# Side-chain replacements in a minibinder against a bacterial sialidase domain-containing protein

A protein surface that mixes exposed aromatic rings with acidic and basic side chains poses a double problem: a binder must cover the nonpolar groups without burying charges that have no partner. The site studied here, on a bacterial sialidase domain-containing protein, was such a surface, built mostly from loops and strands. The starting binder was a 64-residue miniprotein with two helices.

Target sequence: MSDYIINKTITIHKDDFAYISHPSISVLNDGRWIIALSHSVRRDINNPPLHPPEDPLFRNLLSRSADKGQTWEKPYFAPDFDWHGVETPGISQLSNGTLVLTQFRYKWYPLGLAKKRRDAGESISIKLPGDRDWTEEFTNSEWDDALYSWARGYDGLYSHYSTDNGDTFKTVRINTEPYHGGFTRTGVVELSDGRIIYPVTEHIFPRNKHTYFVTSKDYCRNWEKPSLIVESPDLFYLEPHIAEVGKNELYCILRSTHNGKEDFYAGYLYSCRSLDGGITWTIPEATPMYGHPGHLLVLNDGRLLCTYGRRHAPFGIRACLSEDNGKTWLIDKEIIIRDDFPNYNLGYPTTIEYEPGKLFVCYYGQQSDGVTCVQGTYVSITS

Starting binder sequence: MSEEQREEILKEIKKVLKEFKEKARKVAKKFGGSDDDDEEEFRKEMKEVKREFFEKYDKTQDKQ

Structure prediction before any mutation:
């Protein structure tokens, strides 16, 4: 017997001239919903747009709904719009009414400045059409004509807080030392002891990566030094999300790249657990959930939901329930939210439970017309 | 939106992208030479270029 119903799918935001992706959703204390999403300008209508981290014009947008997600306002700029591109926003309203937006940023350099910075030891990469790199000589014309030939470094990890439900924000730069920046799949998690944690993966390539979190005890006005979750010697674990599943018990879901570097989109979700409020963690173990990245939600009835994107055929969005705080997963009853996307341009689901047993799952996916946009699906689940 | 409207918007976006590219090139040449690390000034100038781009880009979106 099916324990779920796929009720309706709507398009939240689609721009024929952009790549709209990486949504994060929250319910506001005034009954509205707010979504954060990423925007990358489509530069060549005849070719797919660059993936967001490869574009200095990358920005994040906000939009609100007053009718439980049926219709959405024209999007507006996220509060910290400047030169350096941003990626993958996270948005959450905290228990005291503070709304928190998180973003991570890249630095974009012209090649001459980038070369000086790389020669001085900064971790910098170049993204060029045709996979060119530093060892190739560039003509002035190629430099001048190819915005895609800008070099990319890391600019930092940021949180923004609002006390007016997203009309205005104040910006806080997060110190990630000793780690080299951070990137992640969504935003902060408020714990029952008043801590706000923000789990991320160290943003340095191709070096060993650390997955860690930072903590705020004052509703994201100030941030404390990082705490380690797991050290990965390769690009094995990344893009974490955490749920508090009991007193001092934290469950972390991790994207993995187990199936090799050349198939970055393959792999099962891994998990680890802390029984001491995040001070120590178990060694990550595979879950039966194939896809990434995971988003965790503790439901009204205490069950744990994980939502993830499947970037191999059938391309889609999946979810799975646990009745024991992630110790086992009901994979034989996997929820199929989408299985009809044409390719890997999909995923990064975030889910709210807007009424007991009623979910809204937002995600991105490429449509039949070749445009990648953010959609939401209403799902009913039964016990 | 009609195919004619879509093509007209695309022409305008391509024009705005070309203007952005030209302005970004001038800033990049200014800060890509032998001078030392002027990252803060580079960022300030590029922020204005990016702001102008999105201001124009968003106007084209109002026609959708």
């Amino acid at each position: 017997m099916s324990d779920y119903i796929i009720n309706k799918t709507i398009t939240i935001h689609k721009d024929d001239f952009a790549y709209i992706s990486h949504p994060s959703i929250s319910v506001l204390n005034d009954g509205r919903w707010i979504i954060a999403l990423s925007h990358s300008v489509r530069r060549d209508i005849n070719n797919p747009p660059l993936h967001p981290p490869e574009d200095p014009l990358f920005r994040n947008l906000l939009s609100r709904s007053a009718d439980k997600g049926q219709t959405w306002e024209k999007p507006y700029f996220a509060p910290d719009f400047d030169w350096h591109g941003v990626e993958t926003p996270g948005i959450s309203q905290l228990s005291n009414g503070t709304l928190v937006l998180t973003q991570f940023r890249y630095k974009w350099y012209p090649l001459g400045l980038a070369k000086k910075r790389r020669d001085a030891g900064e971790s910098i990469s170049i993204k060029l059409p045709g996979d060119r790199d530093w060892t190739e000589e560039f003509t002035n014309s190629e430099w001048d004509d190819a915005l895609y030939s800008w070099a990319r470094g890391y600019d930092g990890l940021y949180s923004h807080y609002s006390t007016d439900n997203g009309d205005t924000f104040k910006t806080v730069r997060i110190n990630t030392e000793p780690y080299h920046g951070g990137f992640t799949r969504t935003g902060v998690v408020e714990l029952s002891d008043g801590r706000i944690i923000y789990p991320v993966t160290e943003h340095i390539f191709p070096r060993n990566k650390h997955t860690y979190f930072v903590t705020s005890k004052d509703y994201c006005r100030n941030w404390e030094k990082p705490s380690l979750i797991v050290e990965s010697p390769d690009l094995f674990y990344l893009e974490p999300h955490i749920a508090e599943v009991g007193k001092n018990e934290l469950y972390c879901i991790l994207r993995s790249t187990h199936n090799g570097k050349e198939d970055f989109y393959a792999g099962y979700l891994y998990s680890c657990r802390s029984l001491d409020g995040g001070i120590t963690w178990t060694i990550p173990e595979a879950t039966p959930m194939y896809g990434h990245p995971g988003h965790l939600l503790v439901l009204n009835d205490g069950r744990l939901l994980c939502t993830y994107g499947r970037r191999h055929a059938p391309f889609g969005i999946r979810a799975c329930l646990s009745e024991d705080n992630g110790k086992t997963w009901l994979i034989d009853k996997e929820i199929i939210i989408r299985d009809d996307f044409p390719n890997y341009n999909l995923g990064y689901p975030t889910t709210i439970e807007y009424e007991p047993g009623k979910l809204f799952v937002c995600y991105y996916g490429q449509q039949s017309d070749g445009v990648t946009c953010v959609q939401g699906t209403y799902v009913s689940i039964t016990s | 939106m009609s195919e004619e409207q879509r093509e007209e918007i695309l022409k305008e976006i391509k024009k705005v992208l070309k203007e952005f590219k030209e302005k970004a090139r001038k800033v990049a040449k200014k800060f890509g030479g032998s001078d030392d690390d002027d990252e803060e000034e580079f960022r300030k100038e590029m922020k204005e270029v990016k702001r102008e781009f999105f201001e124009k880009y968003d106007k084209t979106q109002d026609k959708q």

All structures and outcomes came from a predictive model, not from measurement, and real binding may differ. A script chose the replacements, and each mutant was made from and compared with the incumbent, the best design at that point.

## 1. Y to D at position 57

Binder Y57, on the second helix, lay against target H39 and V41 and hydrogen-bonded to target D15 and the backbone of F17. With aspartate in its place, predicted affinity fell sharply, and the starting design remained the incumbent.

The model could not place this mutant reliably, so its contacts were unknown. The replacement probably cost the ring's packing while bringing a negative charge toward target D15.

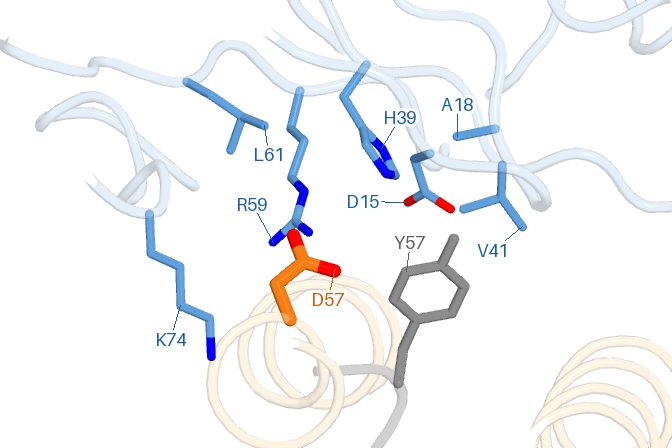
Y to D at position 57, laid onto the earlier design's pose, with the old side chain gray, the new one orange and target residues, including D15, H39 and V41, blue. These views use one predicted model apiece and draw its polar contacts as dashes; the description keeps to bonds found in a majority of the models.

## 2. K to L at position 50, F to D at 54 and D to A at 62

On the binder's second helix, K50 touched target L57, F81 and W83 and hydrogen-bonded to the backbone of F58, D82 and W83. Binder F54 sat among target V41, L57, R59, F77 and F81, while binder D62 paired with target K74. The combination was predicted to be damaging and was dropped.

L50 reached only target L57, and A62 had no stable partner. D54 formed a salt bridge with target R59 and a hydrogen bond with H84, which apparently did not make up for the interactions lost across the three positions.

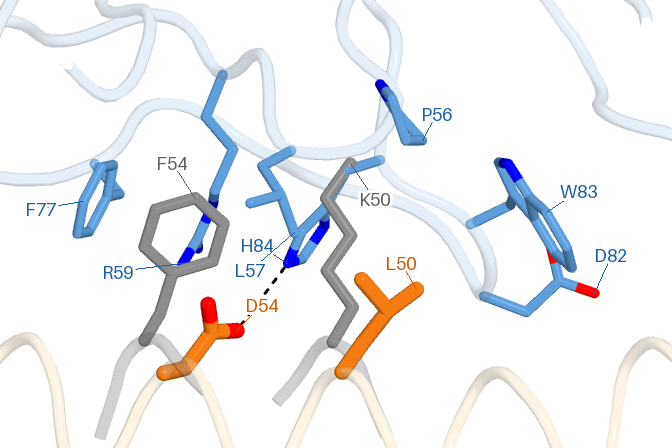
K to L at position 50 and F to D at 54, near target L57, R59, W83 and H84.

## 3. I to L at position 9, K to T at 50 and F to V at 53

Binder I9, on the first helix, rested on target F17. On the second, K50 bonded to the target's backbone and F53 covered target V41 and L57. By the model, this mutant was far less likely to bind, and the incumbent stood.

No dependable bound arrangement emerged. Threonine and valine are shorter than the residues they replaced and branch near the backbone, so both reach and helix stability may have suffered, although no single replacement could be blamed.

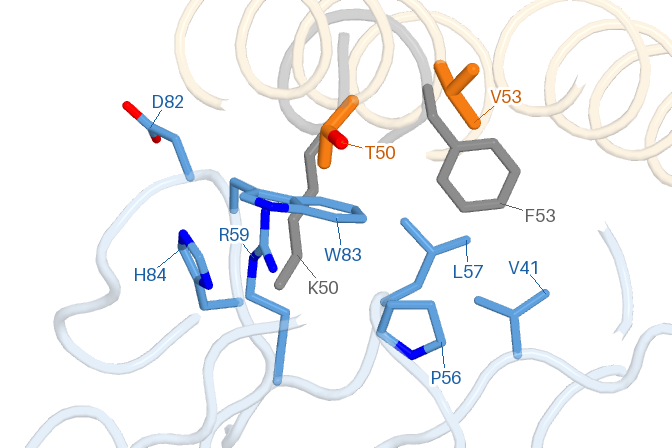
K to T at position 50 and F to V at 53, with target V41, L57, D82 and W83.

## 4. K to G at position 50

This replacement removed the binder lysine that lay across target L57, F81 and W83 and bonded to the nearby backbone. Predicted affinity fell, so lysine was retained.

G50 only grazed target D82 and W83. Lysine probably suited this spot because its hydrocarbon stem could lie against aromatic rings while its amino group reached backbone carbonyls. Glycine offered neither and may also have loosened the helix.

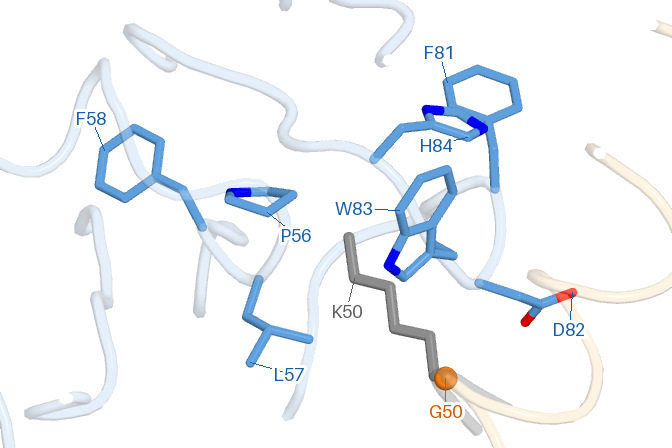
K to G at position 50, among target L57, F58, F81, D82 and W83.

## 5. G to L at position 32, E to W at 39 and D to E at 58

G32, in the binder's connecting loop, brushed target G112 and L113. On the second helix, E39 formed salt bridges with target K107 and R117, and D58 formed one with target R59. Predicted affinity was essentially unchanged, and the mutant was not adopted.

L32 met target W143, and W39 lay against target K107, W108, Y109 and L113. E58 merely skimmed target F77, and binder K50 lost its bonds to the backbone of target D82 and W83. New packing may have balanced the lost polar contacts.

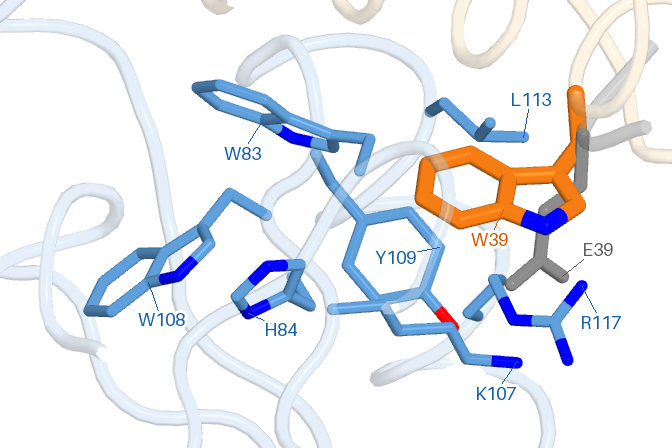
E to W at position 39, beside target K107, W108, Y109, L113 and R117.

## 6. A to N at position 28

Binder A28, late in the first helix, touched target P110. The modelled interface improved with asparagine, and this mutant became the incumbent.

N28 still touched P110, and the added contacts lay elsewhere: binder E39 reached target L113, binder F42 reached target Y109, and binder K50 bonded to the backbone of target H84. The asparagine's own contacts did not explain the gain, which may have reflected a small shift in how the binder sat.

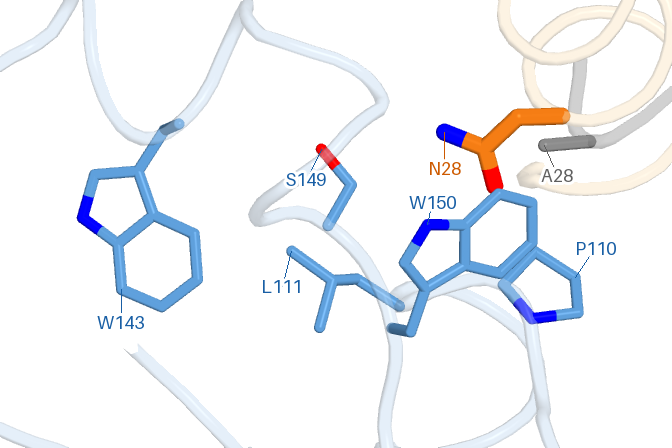
A to N at position 28, near target P110, S149 and W150.

## 7. F to Y at position 54

Binder F54 occupied a pocket formed by target V41, L57, R59, F77 and F81, and tyrosine added one hydroxyl to its ring. The replacement was predicted to be severely damaging and was discarded.

Y54 hydrogen-bonded to the backbone of target L57 but packed against only L57 and R59. Binder K50 also lost its bonds to the backbone of target P56 and F58. The pocket seemingly could not accommodate the hydroxyl without displacing the ring, so a new hydrogen bond came at the expense of fit.

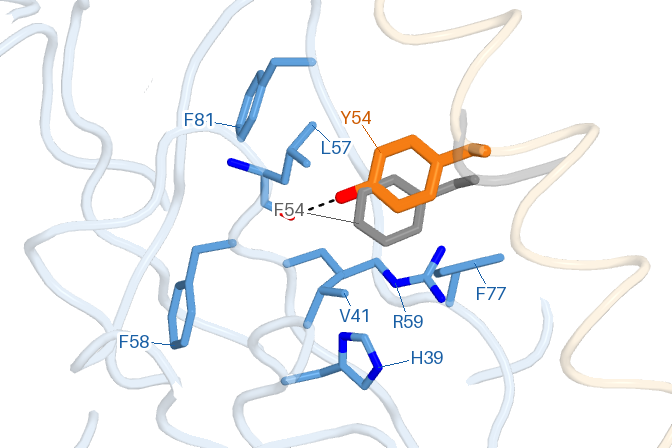
F to Y at position 54, among target V41, L57, R59, F77 and F81.

## 8. R to E at position 51

Binder R51, on the second helix, made only glancing contact with target F81. Reversing its charge was predicted to be tolerated, with no clear gain, and the incumbent kept arginine.

E51 leaned on F81, and binder Q64 picked up contacts with target D16 and F17. Neither side chain at position 51 formed a salt bridge with the target, which may explain the indifference to charge.

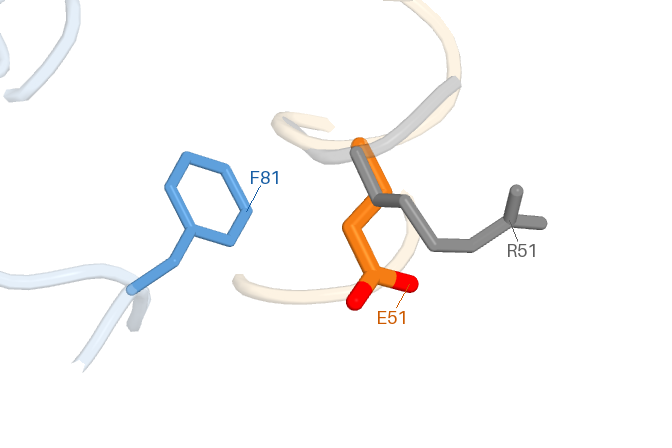
R to E at position 51, next to target F81.

## 9. R to I at position 6

Early in the binder's first helix, R6 paired with target D16 and lay on F17, though close to the like charge of target R42. Predicted affinity fell steeply with isoleucine, and arginine stayed.

I6 scarcely reached D16 or F17. Binder M1, Q61 and Q64 gained contact with F17, but distant contacts made by binder E39 and K50 were lost. Arginine's reach and salt bridge evidently outweighed any repulsion from R42.

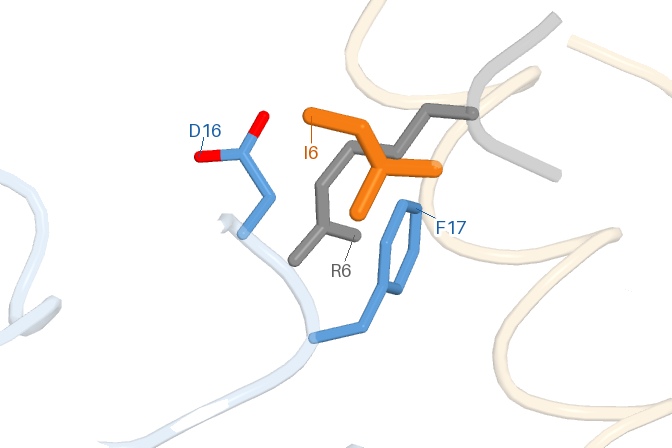
R to I at position 6, beside target D16 and F17.

## 10. K to D at position 21, D to E at 36 and E to Y at 39

Binder K21, on the first helix, paired with target D145. On the second, D36 lightly touched target L113, K116 and R117, while E39 bridged target K107 and R117 and contacted L113. Together the replacements were predicted to be advantageous, and all three joined N28 in the new incumbent.

D21 formed a salt bridge with target R43. The longer E36 lay along target L113 and R117 and paired with the latter. Y39 nestled against target K107, Y109 and L113 and hydrogen-bonded to the backbone of W108.

Plausibly, E36 took over the pairing with R117 while position 39 gained aromatic packing. The earlier mutant containing W39 had brought no net gain, however, and neither ring was tested alone, so the credit belonged to the set.

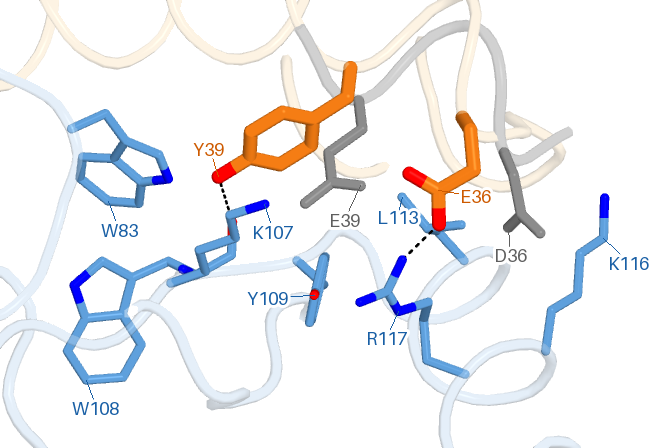
E to Y at position 39 and D to E at 36, with target K107, W108, Y109, L113 and R117.

## 11. D to P at position 58

Binder D58, late in the second helix, formed a salt bridge with target R59. With proline the modelled interface deteriorated greatly, and the incumbent was kept.

P58 made no lasting contact. Binder Y57 lost its bond to target D15, and binder K47 and K50 came away from target F81 and W83, respectively. Proline lacks the amide hydrogen needed for helical hydrogen bonding, so distortion probably compounded the loss of the salt bridge.

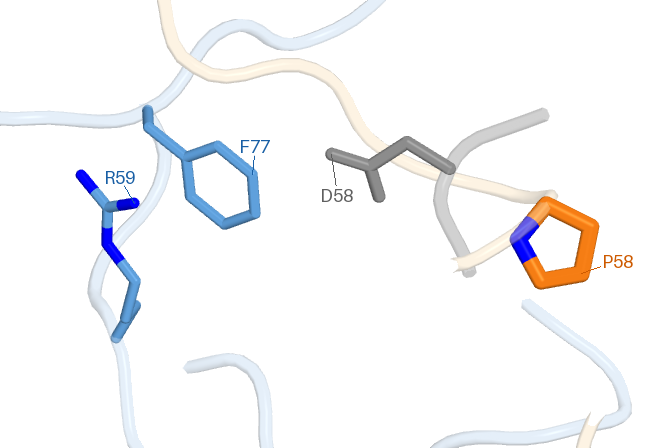
D to P at position 58, near target R59 and F77.

## 12. E to S at position 36, M to W at 46 and Q to K at 61

Along the binder's second helix, E36 engaged target L113 and R117, M46 rested on target W83, and Q61 hydrogen-bonded to target D15. The model rated this mutant much less likely to bind, and it was set aside.

S36 lost the salt bridge, whereas K61 gained one with target D15 but approached the positive R59. W46 contacted target P56 and W83, while binder F20 lost W83 and binder A24 and N28 lost target W150. The bulky tryptophan may have pushed the first helix away, although its effect was not isolated.

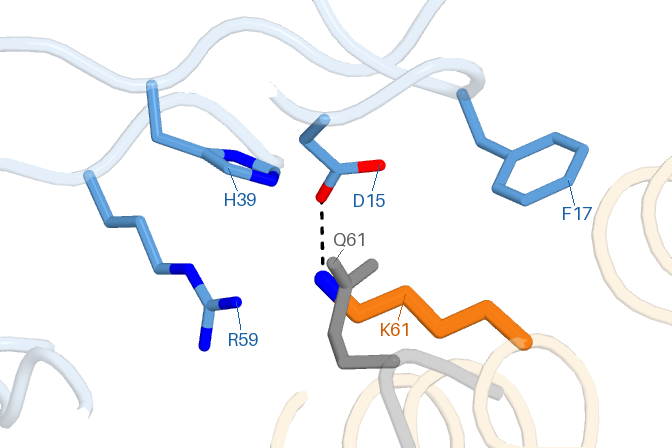
Q to K at position 61, with target D15, F17, H39 and R59.

## 13. R to V at position 43

The binder's R43, on the second helix, lay against target D82 and formed a salt bridge with it. Valine lowered predicted affinity and was not carried forward.

V43 touched target W83 instead. Binder K47 and K50 both lost contact with target F81, and K50 lost its bond to the backbone of target H84. A small nonpolar contact seemed a poor substitute for charge pairing with this loop.

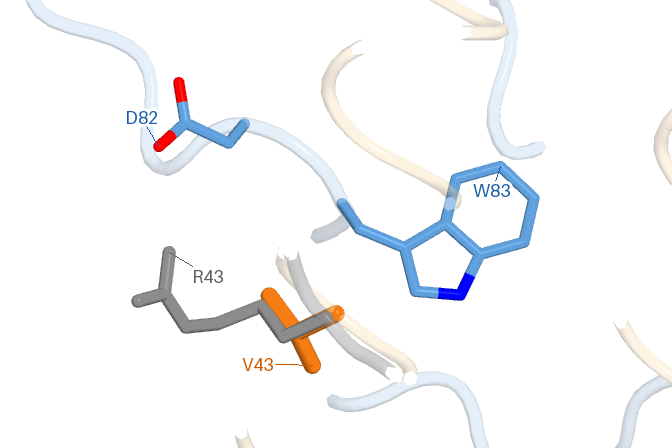
R to V at binder position 43, beside target D82 and W83.

## 14. Y to I at position 57

In the incumbent, Y57 still bonded to target D15 and covered H39 and V41. The isoleucine mutant was less likely to bind, by the model, and tyrosine remained.

I57 found no consistent partner. The salt bridge from binder D58 to target R59 disappeared, as did the bond from binder Q64 to target D15. Taken with the aspartate mutant, this suggested that the position depended on tyrosine's long, flat shape and polar tip, which hydrophobicity alone could not replace.

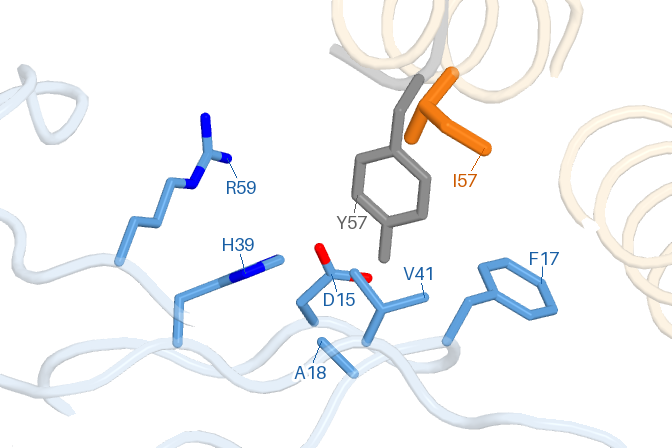
Y to I at position 57, near target D15, H39, V41 and R59.

## 15. L to E at position 17, R to A at 25 and F to E at 31

On the binder's first helix, L17 contacted target V41 and R43, R25 grazed target S149, and F31 lay on target P110. The modelled interface deteriorated, leaving the incumbent in place.

A25 and E31 held no steady contacts. E17 paired with target R43, but binder D21 lost that same partner and binder R6 lost its salt bridge to target D16. The new acid may simply have competed with D21 while nonpolar packing was given up, but the three effects could not be separated.

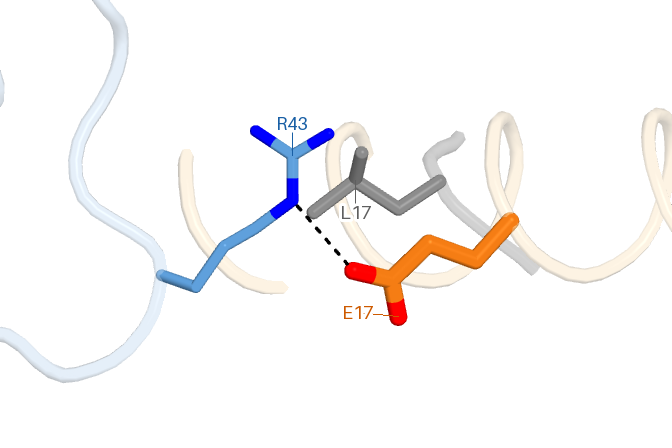
L to E at position 17, beside target R43, with the old binder laid onto the new pose.

## What the predictions favored

The best design was mutant 10, which carried K to D at position 21, A to N at 28, D to E at 36 and E to Y at 39. Its predicted affinity was far above that of the starting design, and its interface was modelled with confidence.

Final binder sequence: MSEEQREEILKEIKKVLKEFDEKARKVNKKFGGSDEDDYEEFRKEMKEVKREFFEKYDKTQDKQ

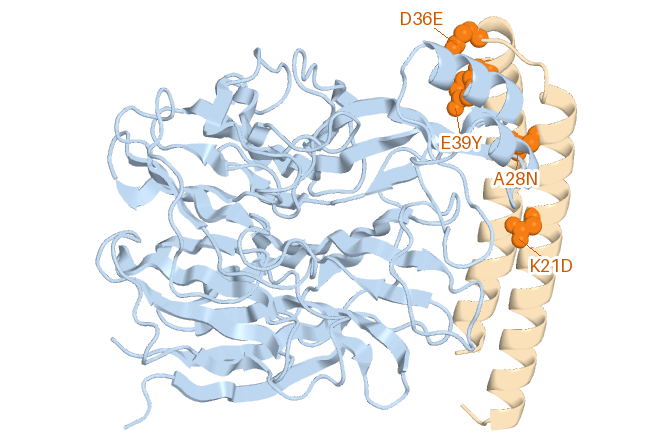
The whole final complex, with the target pale blue, the binder pale orange and the side chains that differ from the start as orange spheres.

At the core of the interface, the predictions favored three residues on the binder's second helix: lysine at 50 to lie on target F81 and W83 and reach the loop backbone, phenylalanine at 54 to fit against target L57, R59 and F77, and tyrosine at 57 to cover target H39 and V41 while bonding to D15. Around these, they favored arginines at binder positions 6 and 43, opposite target D16 and D82, and an intact helix at 58, where aspartate paired with target R59. Nonpolar binder residues at 9, 10 and 13 covered target F17, although none was tested alone.

Predicted gains came from asparagine at binder position 28 and, as a group, from acids at 21 and 36 facing target R43 and R117 with tyrosine at 39 against target Y109. Binder position 51 tolerated a charge reversal. The predictions disfavored shortening the core side chains, adding a hydroxyl at 54, placing proline at 58, and exchanging the salt-bridging arginines for branched nonpolar residues. A new contact was generally not worth disturbing those already in place.